# Mutating a helical minibinder against an Ixodes ML domain protein

The target, a putative ML domain protein from Ixodes ticks: MNASLVFVVLLATVCAAQQEIKLRKCKDFGDHQLLKSLMITPCDSDPCTFERGESYNATFMAESPEDIEDMHVKLGVQSHTDSFKINMATWDSCHFVDVPCTVKAGETFRGNVKVPIHKAFSAGKLTVRIEVGPMMKKFACGEFDIVEL

The starting 66-residue binder: PPPRSSAEARRELKELQEELEFLRRLLAQVRREGGGSSSDREEEEFLMRQIREVMRLIDMVRRMLQ

The binder laid two helices across a site built from strands and loops. The target's Asn87 to Thr90 formed the middle, with Met135, Met136 and Lys74 at one end and Pro116 to Phe121 at the other. Apart from Gly53 and Ser55, the target residues named here are all numbered 70 or above. Every structure and binding effect came from prediction, so these are plausible estimates rather than measurements.

## The central strand and its flanks

The predicted outcome of Glu8Ile + Glu19Ile + Leu26Gln was a loss of binding. The binder's Glu19 had hydrogen-bonded to the target's Thr90, including its backbone, which an isoleucine side chain cannot do. Leu26 had rested on His118, while Glu8 only grazed Met136. The mutant could not be placed reliably, so its own contacts were unknown.

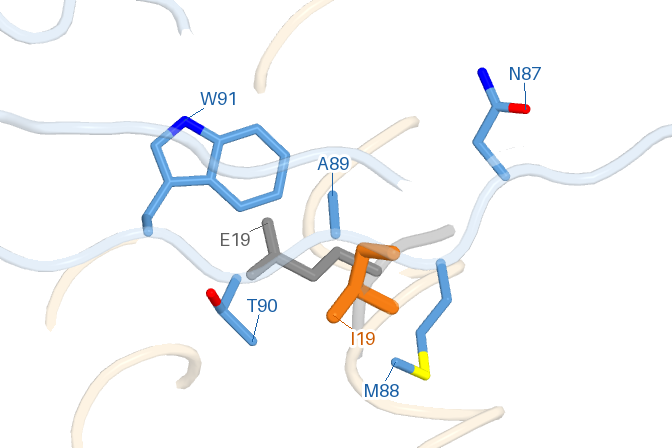
Glu19Ile beside the target's Asn87 to Trp91, with the old side chain gray, the new one orange and target residues blue. Throughout, dashed lines are the polar contacts of just the one model drawn; the text counts only contacts that most of the models share.

The computed verdict on Glu19Arg + Glu43Leu + Leu57Val was reduced binding, again without a dependable pose. Arginine reversed the charge facing the target's Thr90, leucine could not reproduce Glu43's hydrogen bond to His118, and valine shortened a side chain that had reached His72, Thr90 and Met135.

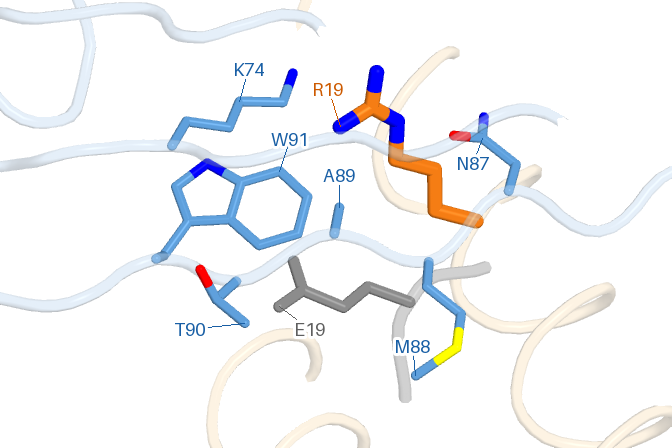
Glu19Arg with the target's Lys74 and Asn87 to Trp91.

With Glu43Asp + Arg56Leu + Val61Ile, the binder was predicted to grip worse. Its placement was uncertain, but leucine could not keep Arg56's salt bridge to the target's Asp92, and the shorter Asp43 may have fallen short of His118. Val61 had lain against Met136.

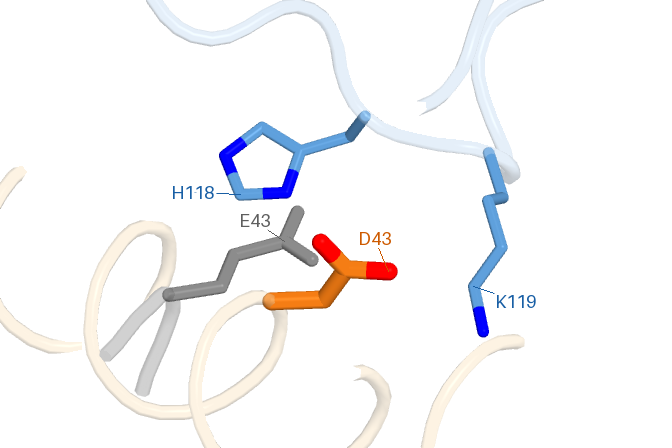
Glu43Asp beside the target's His118 and Lys119.

Phe22Leu + Gln50Glu + Met64Ile left predicted engagement about the same, and was not kept. The binder's Phe22 had covered the target's Ile86, Met88 and Phe121, Gln50 had bonded to the Thr90 backbone, and Met64 had touched Met136. With no trustworthy pose, this was weak evidence that those contacts were dispensable.

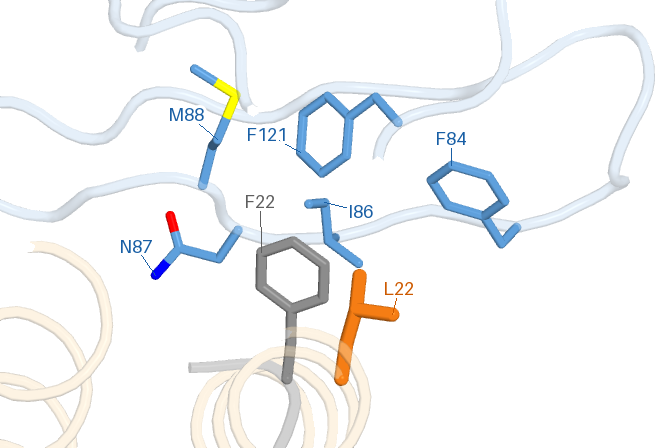
Phe22Leu among the target's Phe84, Ile86, Asn87, Met88 and Phe121.

The verdict on Glu8Arg + Glu12Asp + Gln50Glu + Glu53Pro was weaker predicted binding, with no settled pose. Replacing the binder's Glu53 removed a negative charge near the target's Asp92, but proline tends to break a helix. Shortening Glu12 may also have strained its salt bridge to Lys74.

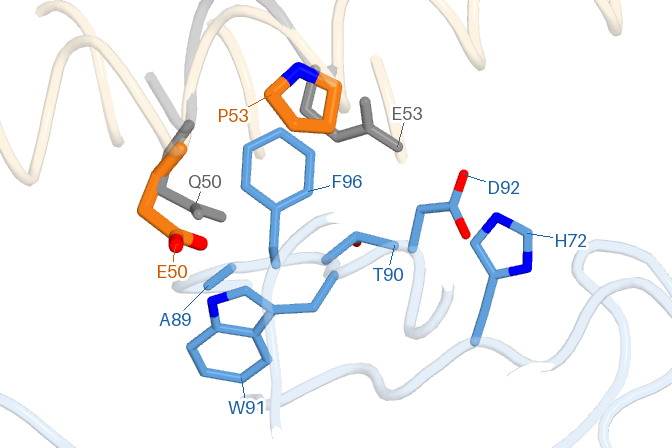
Gln50Glu and Glu53Pro laid onto the earlier design's pose, near the target's Ala89 to Asp92 and Phe96.

With Glu12Leu + Asp40Gln, the modelled grip was poorer and the pose uncertain. Both mutations removed acids paired with target lysines, Glu12 with Lys74 and Asp40 with Lys119. Losing that attraction at opposite ends of the site was a plausible cause.

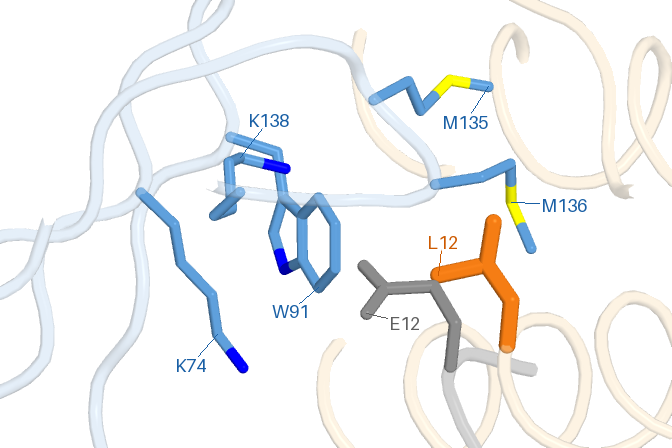
Glu12Leu near the target's Lys74, Met135 and Met136.

## The His118 loop and the Lys74 edge

The predicted result of Arg4Glu + Leu23Lys + Leu26Phe was a loss. The binder's Arg4 had leaned on the target's Met136, Leu23 had brushed Met88, and Leu26 had met His118. No reliable complex emerged to show which change mattered, and the starting design remained the best design so far.

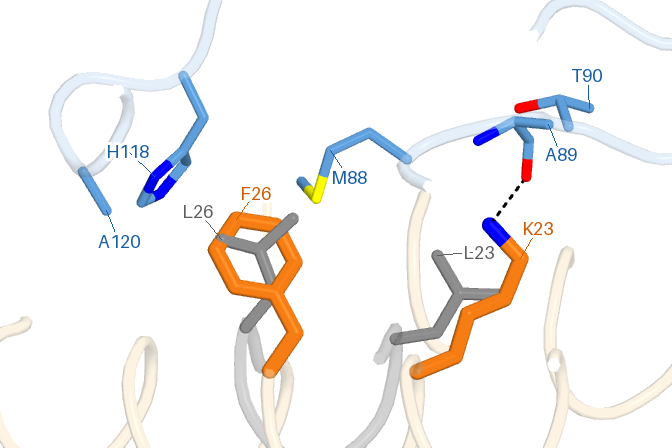
Leu26Phe and Leu23Lys near the target's Met88 to Thr90, His118 and Ala120.

The computed verdict on Leu26Phe + Glu43Met + Glu53Ile was improved binding, making this the best design so far. The binder's Phe26 reached the target's Ala120 and Phe121, where leucine had met His118. Met43 traded a hydrogen bond to His118 for packing along Pro116, Ile117 and His118. Ile53 shed the charge near Asp92 and settled against Thr90. Elsewhere, the binder's Glu42 gained a hydrogen bond to the target's Ser55 and a salt bridge to Lys114. Better nonpolar coverage and less repulsion probably contributed, though no mutation was isolated.

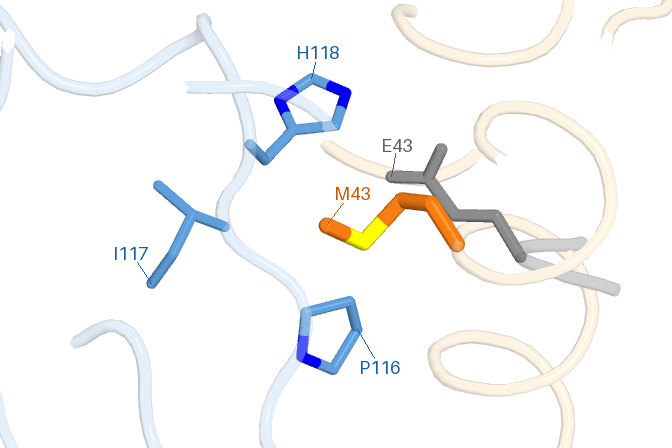
Glu43Met against the target's Pro116, Ile117 and His118.

With Glu12Asp + Glu15Leu + Gln29His, the binder was predicted to hold far less well, and could not be placed with confidence. Leucine removed Glu15's salt bridge to the target's Lys74, while aspartate shortened the side chain lying on Met136. Gln29 had only skimmed Ala120, so suspicion fell more on the other two.

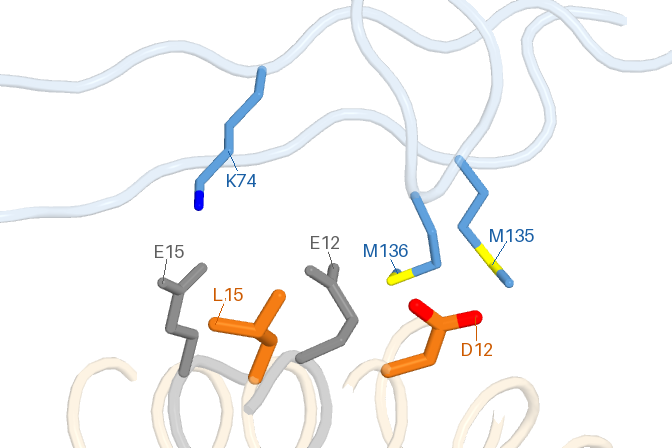
Glu12Asp and Glu15Leu near the target's Lys74, Met135 and Met136.

## The Ile86 to Phe96 stretch

The outcome of Glu19Asp + Phe46Met + Arg49Glu + Leu57Thr was a large predicted loss, with no credible pose. Asp19 kept its charge but perhaps not the reach to the target's Thr90. The mutant also gave up Phe46's ring on Ala89, Trp91 and Pro116, Arg49's long side chain on Phe96, and Leu57's nonpolar bulk on His72 and Met135.

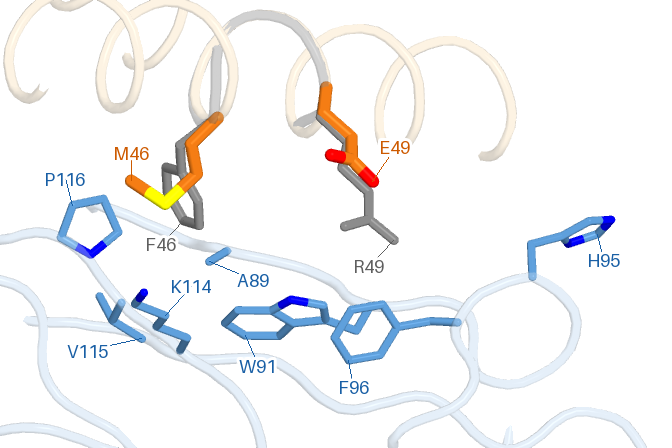
Phe46Met and Arg49Glu laid onto the earlier design's pose, near the target's Ala89, Trp91, Phe96 and Pro116.

The verdict on Leu23Lys + Glu44Ile was stronger predicted binding, and both were carried forward. Where leucine had hardly reached the target's Met88, Lys23 hydrogen-bonded to the backbone of Asn87 and Met88; an amino group suits exposed carbonyls. Position 44 made no steady contact before or after. The binder's Arg56 picked up the target's His95, while Phe46 left Trp91. Lys23 and Phe26 had earlier fared poorly alongside Arg4Glu, implicating either that mutation or the different background.

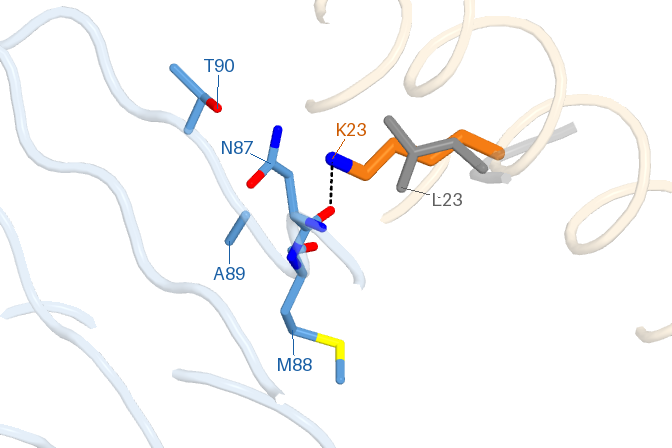
Leu23Lys beside the target's Asn87 to Thr90.

With Phe22Trp + Val30Ile + Ser39Asp + Met60Glu, the modelled grip improved, giving a new best design so far. Trp22 stayed on the target's Ile86, exchanged Phe121 for Met88, and hydrogen-bonded to the Asn87 backbone, something phenylalanine cannot offer. Lys23 lost its own bond there, Met43 left Ile117, and Ile53 left Thr90. Ile30 and Asp39 kept their predecessors' contacts with the target's His118 and Gly53. Glu60 still touched Met135 but brought a like charge near Asp70, so it may merely have been tolerated.

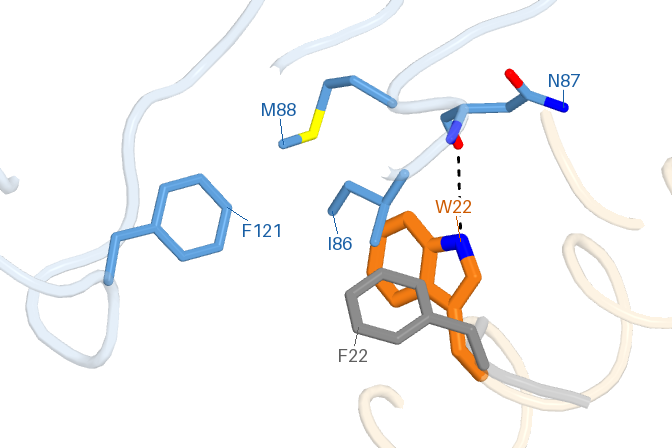
Phe22Trp with the target's Ile86, Asn87, Met88 and Phe121.

## Around Pro116, Met135 and Thr90

The computed outcome of Phe26Trp + Asp39Tyr + Phe46Thr + Glu60Ser was a steep loss. Trp26 shifted from the target's Ala120 and Phe121 toward Pro116 and Ile117, and hydrogen-bonded to His118. Tyr39 added a bond to the target's Gly53 backbone and packing on Lys119, and Glu19 gained bonds to the central strand. However, Thr46 offered Pro116 a smaller surface, Ser60 lost Met135, the binder's Ile30 and Asp40 let go of His118, and Glu42 lost the target's Ser55. The new bonds apparently did not repay these losses.

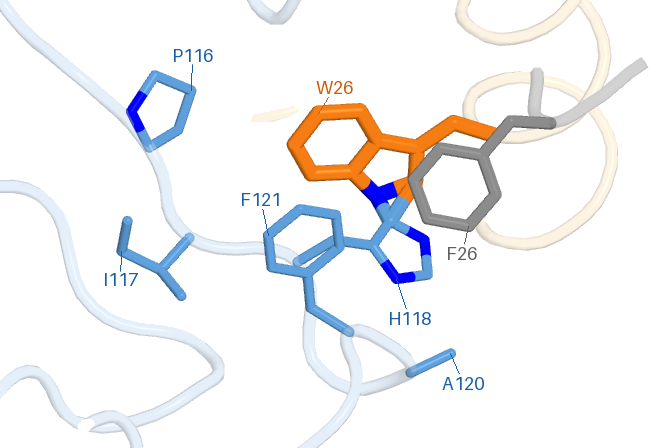
Phe26Trp beside the target's Pro116 to His118, Ala120 and Phe121.

The verdict on Glu19Leu + Glu42Trp + Glu60Lys was much weaker predicted binding, with an unresolved pose. Lys60 might have complemented the target's Asp70, but any benefit was hidden. The other mutations removed the carboxylates bonding to the target's Thr90 and Ser55, the likelier source of harm.

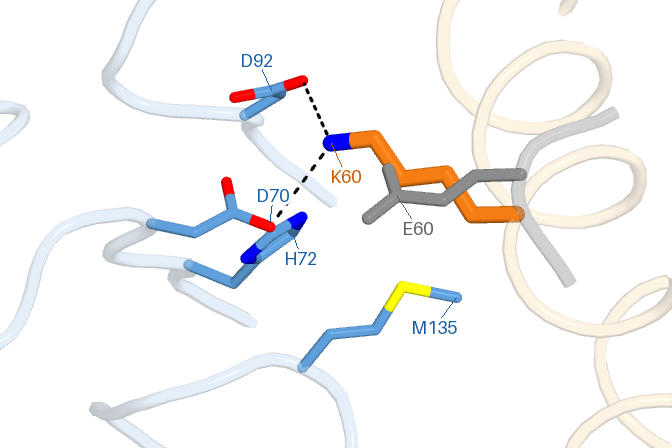
Glu60Lys near the target's Asp70, His72, Asp92 and Met135.

With Met43Leu + Gln50Trp + Met64Arg, the predicted grip was far worse and the placement unreliable. Branched leucine may have fitted the target's Pro116, His118 and Phe121 less well than flexible methionine. Tryptophan added bulk where Gln50 had bonded to the Thr90 backbone, and arginine put a charge where Met64 had met Met136.

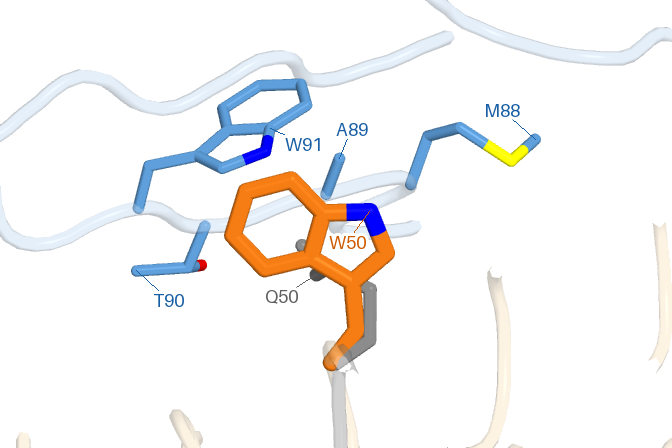
Gln50Trp laid onto the earlier design's pose, beside the target's Met88 to Trp91.

The predicted outcome of Ser38Ala + Arg49Gln + Val54Leu was an improvement, and all three were kept. None of the old side chains had steady target contacts by then. Gln49 now rested on the target's Phe96, Leu54 just reached Thr90, and Ala38 stayed clear. The binder's Glu19 gained a bond to the Thr90 backbone, and Asp39 one to His118. Alanine and leucine favor helices, so a steadier second helix may have helped.

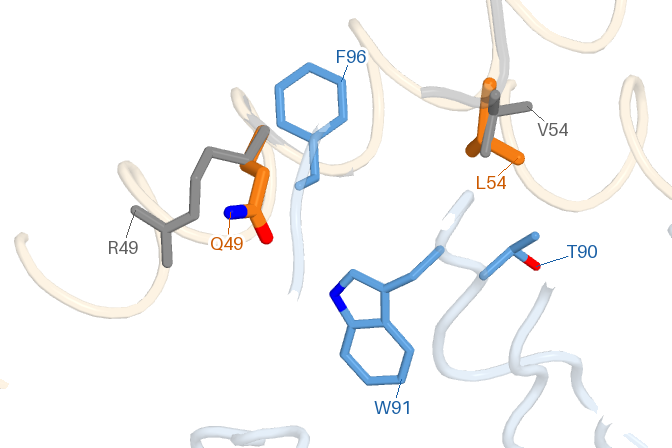
Arg49Gln and Val54Leu near the target's Thr90, Trp91 and Phe96.

## The assembled interface

That mutant was the best overall, with a confidently modelled interface and far better predicted binding than the start.

Its sequence: PPPRSSAEARRELKELQEELEWKRRFLAQIRREGGGSADDREMIEFLMQQIRILMRLIDEVRRMLQ

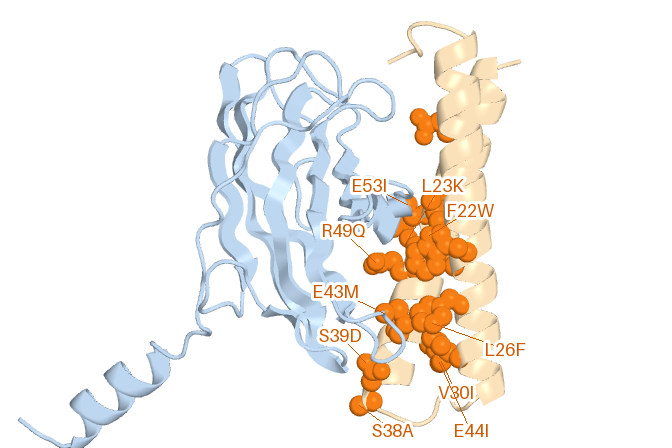
The whole final complex, target pale blue and binder pale orange, with side chains that differ from the start as orange spheres.

Mutations always came in groups, so the preferences of single positions remained inferences. Along the target's central strand, the predictions favored hydrogen-bonding side chains with enough reach: the binder's Glu19 and Gln50 at Thr90, Lys23 at Met88, and Trp22 at Asn87, its ring also covering Ile86 and Met88. Every mutant that replaced Glu19 was predicted to bind worse.

On either side they favored nonpolar packing: the binder's Phe26, Ile30, Met43 and Phe46 around the target's Pro116 to Phe121, Ile53 on Trp91 and Phe96, and Leu57, Val61 and Met64 on Met135 and Met136. At the rim they favored charged partners: the binder's Glu12 and Glu15 for the target's Lys74, Arg56 for Asp92, Asp39 and Asp40 for His118, and Glu42 for Ser55.

The predictions argued against removing those charges, shrinking the binder's Phe46 or Leu57, placing proline within a helix, or assuming that a larger ring at position 26 or 50 would bind better.